The binder covered a mostly helical face of a SnoaL-like domain-containing protein from Alphaproteobacteria, bordered by loops and short stretches of strand. Its third helix lay along this face, with its second helix and the connecting loop nearby. All structures and binding outcomes here were computed from models of the interface, and none was measured.

Target: MTRPDPTQAAAEAARIVDAFLEASMRPDPVAAAAFMTPDVRIVFTGGRVFGHPGEATAFNAKRYRWVKKRILRNDVVPGPDETIVYNLGTLYGEWPDGTPFEGNRYIDRFVVRDGLIVSHEVWNDSAERILDPGLGA

Starting binder: MSKEDERLELEYLQAILESLRDLEDYLRRKGGADPEDLEEAKREFSEAIGRFTEKTQELFDRMSPEARDKAADIAIEFWAVVARLAR

Here is the predicted structure of the unmutated complex.
Amino acid sequence: MTRPDPTQAAAEAARIVDAFLEASMRPDPVAAAAFMTPDVRIVFTGGRVFGHPGEATAFNAKRYRWVKKRILRNDVVPGPDETIVYNLGTLYGEWPDGTPFEGNRYIDRFVVRDGLIVSHEVWNDSAERILDPGLGA
Amino acid sequence: MSKEDERLELEYLQAILESLRDLEDYLRRKGGADPEDLEEAKREFSEAIGRFTEKTQELFDRMSPEARDKAADIAIEFWAVVARLAR
């Protein structure tokens, strides 16, 4: 089997990540899971380890009334066996009490192998916004 | 939603979770399942996911923050069982 061209692999991995995030933002964890391997490792904020995107959706339902991503870019690192995608942007939505927010910064790191996400790690500054409610006002 | 309606819906979500936990326990004890049992288990697994997803999509926007937090706790446990069974 021939290895995909690095430029083509990078473009495909970015498309997979964008599609996964679109499903996640609806939220539709069943559709989101279709982009991942059954044994995917998800490391969420605070170091929480999940094995299914539905767990992340449920955790988000505790922290936010609703949340979406305003995606800024993908920074892509193609490799011989896998492609790494860093997806960056800001979060917007409403806190559980209905107070709107925007501008929470995030980085999601994905590892894509054979057309599927095998690893997903999440960082954001939502906890900073909770500790300092005036931030971003 | 009324508090009584919220309580009943949380009990419904909990019941779906318990049915999936029962399925997990059954499959663990069985070891190697015959084809008919395995096919029925796959159907039960898919049905539980469908019911849970549909119900949570219906409920989360309508629940009070307190009830929503409890529903989210149930959902975290539900999807953790799904993750174990999907491996």

Residues belong to the binder unless marked as the target's.

## Design 1

With P65→D, D73→Q and W79→L, the binder was predicted to rank far below the running best, the starting sequence. It could not be placed reliably. On helix 3, P65 had grazed target P96, D73 had paired with target K62, and W79 had covered target H52, G54 and E55. Losing both the charge and the broad ring plausibly hurt.

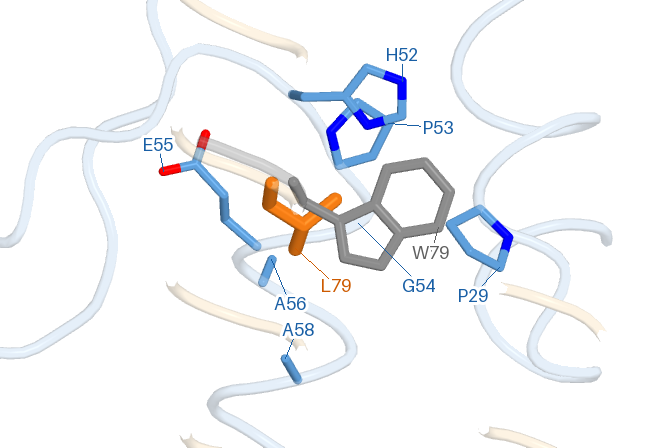
W79→L overlaid on the earlier pose near target H52, G54 and E55, with the old side chain gray, the new orange and target residues blue. These views use one predicted model apiece and draw its polar contacts as dashes; the text counts only contacts that most of the models share.

## Design 2

For T53→E, F60→W and A72→P, the computed verdict was strongly unfavorable. The pose shifted, and none of these positions held a contact. T53 on helix 2 had skimmed target V30, loop residue F60 had rested on target A61, and A72 on target A61 and K62. Proline may have distorted helix 3.

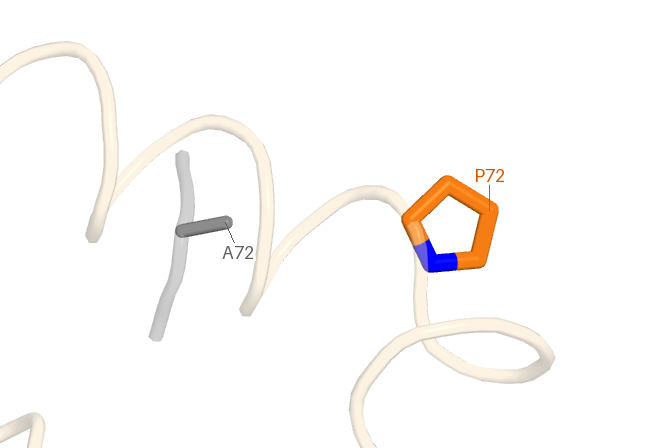
A72→P, with the old binder overlaid on the new pose and no target residue near enough to draw.

## Design 3

Introduced into the running best, D69→S, A83→L and R87→V produced a large predicted loss in binding. No dependable pose emerged. D69 had formed a salt bridge with target K62, A83 had sat against target G51, and the terminal R87 against target D39. Leucine may have been too bulky so near the target backbone.

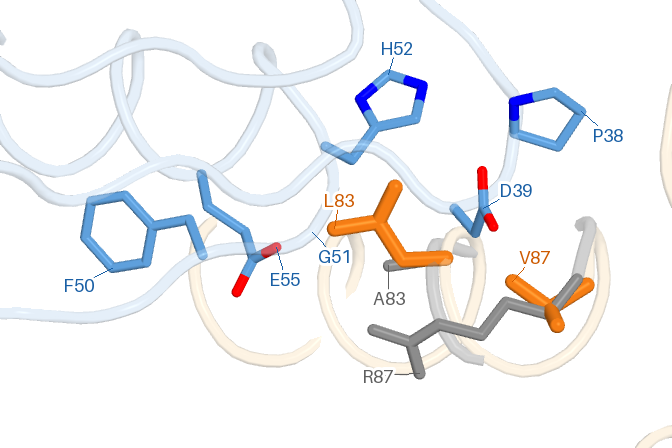
A83→L and R87→V overlaid on the earlier pose near target D39 and G51.

## Design 4

T53→N, D69→E and A83→N put the binder far below the running best in predicted binding. N53 gained a hydrogen bond to target D28, and N83 stayed against target G51. However, E69 lost the salt bridge, and R68 lost its hydrogen bonds to the backbone of target A61, Y64 and R65, suggesting that helix 3 sat less well.

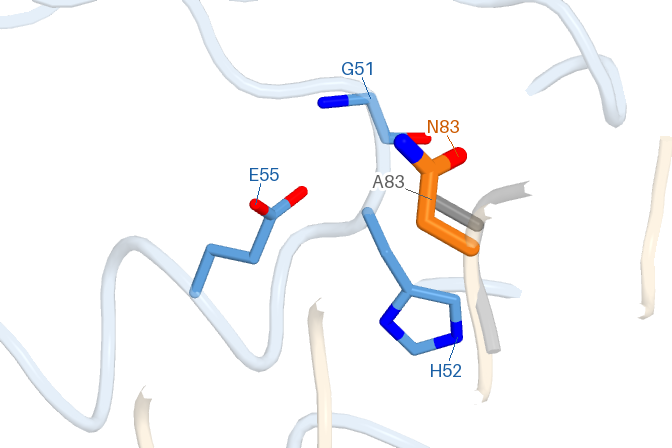
A83→N beside target G51, H52 and E55.

## Design 5

The modelled verdict on A72→L, D73→S and A75→E was heavily unfavorable. L72 kept target A61 but lost target K62, S73 gave up the salt bridge, and E75 lost alanine's light touch on target A58. F60 and R68 also shed contacts, as though the larger side chains had pushed the helix away.

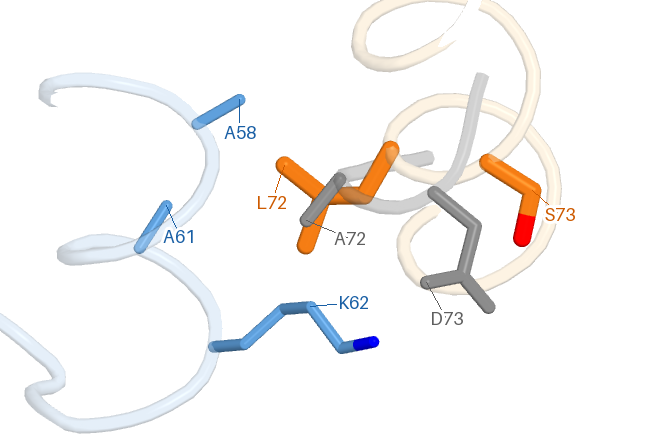
A72→L and D73→S near target A58, A61 and K62.

## Design 6

R21→E, F60→I and W79→F brought a steep drop in predicted binding. The binder's position became uncertain. R21 on helix 1 had made no lasting contact, so suspicion fell on the aromatic sites, where both replacements offered less surface to lay against the target.

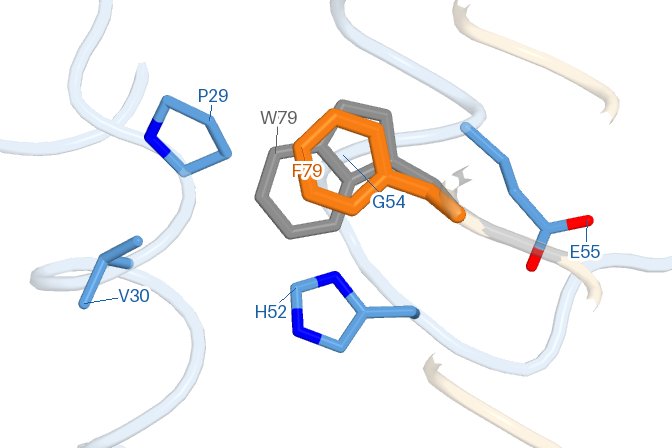
W79→F overlaid on the earlier pose near target H52, G54 and E55.

## Design 7

With A72→R and A75→S, the binder was expected to rank well below the running best. The model found no convincing placement. Arginine put a long, positive side chain where a methyl group had met target A61 and K62, perhaps crowding them and repelling the lysine. Serine added polarity beside target A58.

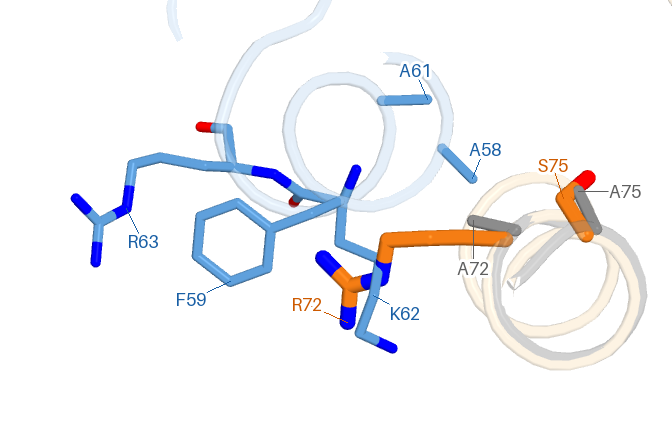
A72→R and A75→S overlaid on the earlier pose near target A58, A61 and K62.

## Design 8

For T53→S, D69→S and A86→Q, the predicted verdict was favorable, and this became the running best. S53 still brushed target V30, S69 traded the salt bridge for a faint contact with target K62, and Q86 lightly reached target H52 as well as target P38. These contacts hardly explained the gain, but the bridge from position 69 was evidently dispensable.

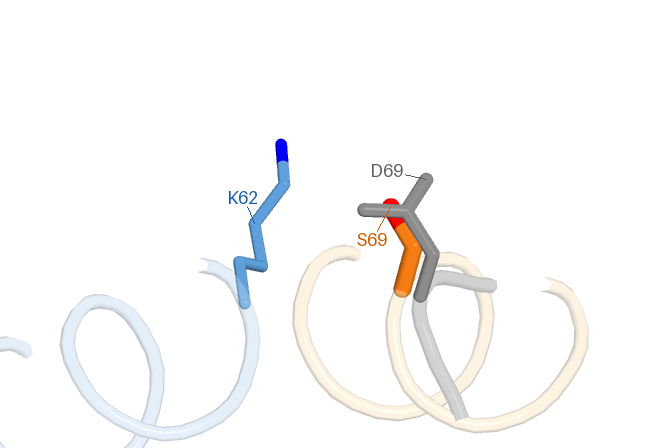
D69→S beside target K62.

## Design 9

Added to the new running best, F60→L, S69→T and R87→I caused a large computed loss in binding. No pose was trustworthy. Leucine removed the ring against target A61, threonine added a branch near target K62, and isoleucine removed a positive charge near target D39. Any of these might have contributed.

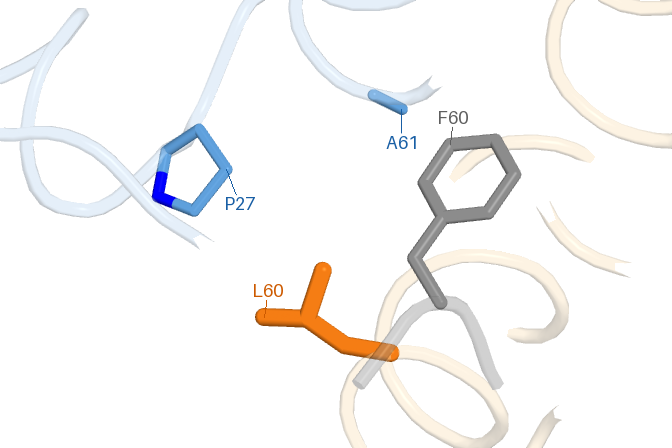
F60→L overlaid on the earlier pose near target P27 and A61.

## Design 10

Carrying F60→N, P65→S and V82→H, the binder fell far behind the running best in the predictions. Its placement was unresolved. Nonpolar residues that had met target A61, P96 and H52, respectively, all became more polar, which probably suited these spots poorly.

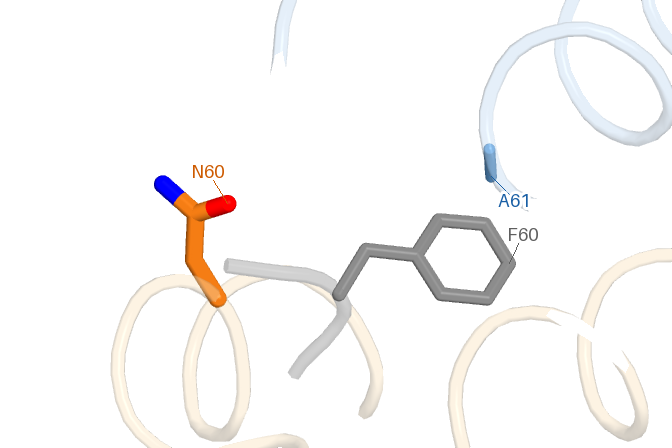
F60→N overlaid on the earlier pose beside target A61.

## Design 11

P65→L and I76→A drew a favorable binding prediction, and both were carried forward. L65 settled against target P96, which proline had only grazed. A76 touched target A58 more lightly than isoleucine had, while V82 closed onto target H52. Added hydrophobic contact and reduced bulk may together have seated helix 3 better.

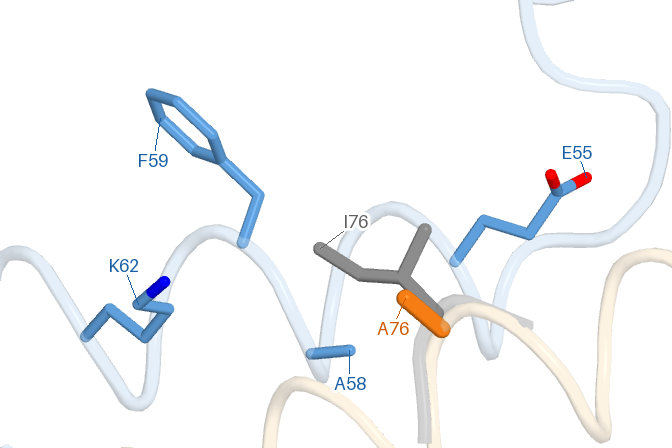
I76→A near target E55, A58 and K62.

## Design 12

S46→A and R68→Q produced no net change in predicted binding and were not kept. Position 46 on helix 2 stayed clear of the target. Q68 preserved arginine's hydrogen bonds to the backbone of target A61, Y64 and R65, so these needed no positive charge. Elsewhere, S69 gained a hydrogen bond to target K62, while F60 slipped off target A61.

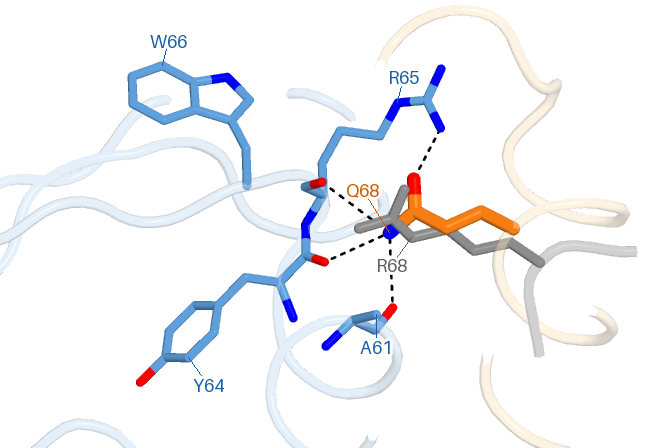
R68→Q beside target A61, Y64 and R65.

## Design 13

With S53→E and L65→P, the predicted ranking sank far below the running best. No credible pose remained. Leucine's contribution at target P96 was removed, but earlier poses had tolerated proline. Glutamate seemed the likelier problem, bringing negative charge near target D28.

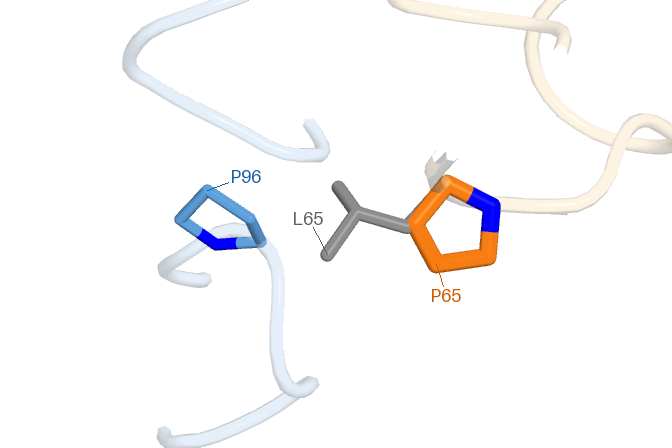
L65→P overlaid on the earlier pose beside target P96.

## Design 14

The computed verdict on F60→E, A80→V and V81→I was strongly unfavorable. The binder could not be located with confidence. Glutamate put a charge where phenylalanine had met the nonpolar target A61, and valine added bulk near target E55. V81 had made no consistent contact.

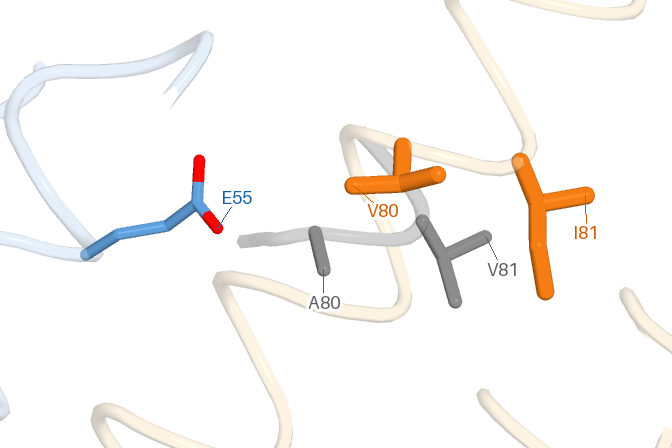
A80→V and V81→I overlaid on the earlier pose near target E55.

## Design 15

Together, Q57→T, D61→E and D73→G produced a large loss in expected binding. The pose was again unreliable. Q57 on helix 2 had lightly met target P27 and D28, and loop residue D61 target R65. Glycine removed the remaining salt bridge to target K62 and may have weakened helix 3.

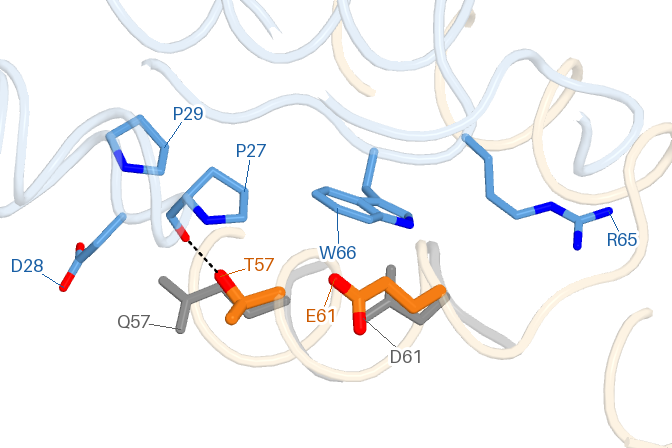
Q57→T and D61→E near target P27, D28 and R65.

## Design 16

With E9→M, E18→D and A76→E, the binder was predicted to rank below the running best. Neither helix 1 position engaged the target. E76 gained a salt bridge to target K62, where alanine had skimmed target E55 and A58. Repulsion from target E55, or changes within helix 1, may have outweighed it.

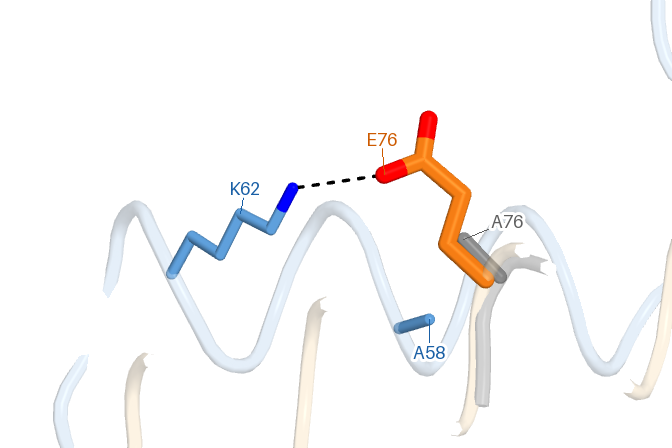
A76→E beside target A58 and K62.

## Design 17

For A48→L, D61→G and R68→Q, the modelled verdict was favorable, making this the running best. L48 stayed off the interface, and Q68 retained the backbone hydrogen bonds. G61 hydrogen-bonded through its own backbone to target R65, which aspartate had only brushed, and helix 2 drew against target P27, P29 and V30. Since R68→Q had appeared in a neutral design, glycine's flexibility was a plausible, though unisolated, cause.

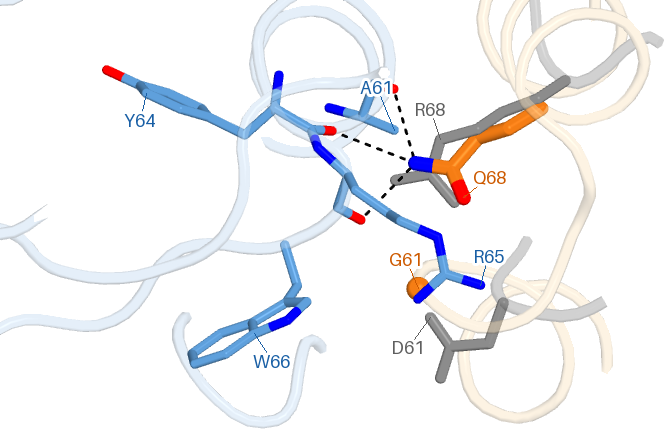
R68→Q and D61→G near target A61, Y64 and R65.

## Design 18

Restoring starting residues with S53→T and S69→D lowered predicted binding, and neither was kept. T53 still lay against target P29 and V30 but lost serine's hydrogen bond to target D28. D69 exchanged a hydrogen bond to target K62 for a salt bridge. The serines were favored as a pair, perhaps because they fitted the close interface more easily.

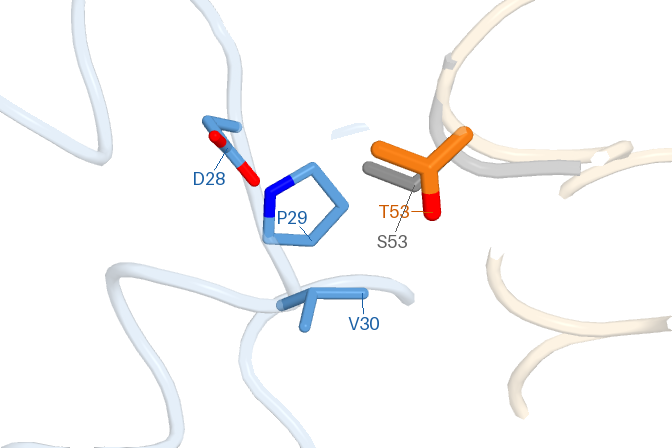
S53→T beside target D28, P29 and V30.

## What the predictions favor

Design 17 was the overall best, predicted to bind far better than the start, with a confidently modelled interface. It carried A48→L, T53→S, D61→G, P65→L, R68→Q, D69→S, I76→A and A86→Q.

Final binder: MSKEDERLELEYLQAILESLRDLEDYLRRKGGADPEDLEEAKREFSELIGRFSEKTQELFGRMSLEAQSKAADIAAEFWAVVARLQR

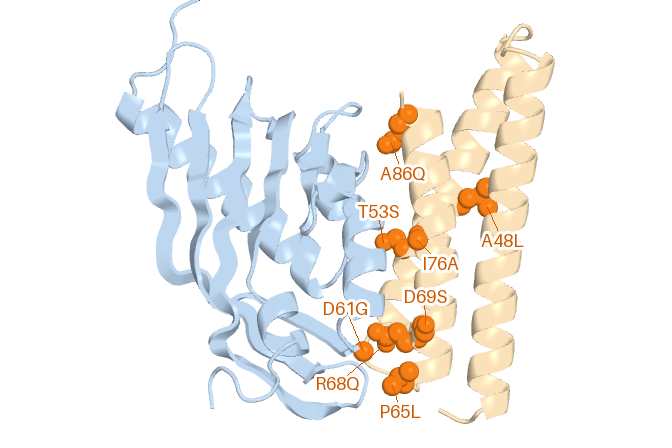
The final complex, with the target pale blue, the binder pale orange and side chains that differ from the start as orange spheres.

The predictions favored small residues where helix 3 met the target: A72 against target A61 and K62, A75 and A76 by target A58, and A83 against target G51. Larger hydrophobic groups flanked the central alanines, with W79 over target P29, H52, G54 and E55, V82 on target H52, F60 on target T57 and A61, and L65 on target P96 and D97.

The favored polar contacts came from acidic D73 and neutral S69 at target K62, S53 and Q57 at target D28, Q68 at the backbone of target A61, Y64 and R65, and the G61 backbone at target R65.

Because replacements came in groups, individual blame remained uncertain. Still, the predictions argued against replacing F60, W79 or D73, enlarging A72 or A83, putting glutamate at position 53, or adding further acids around target K62.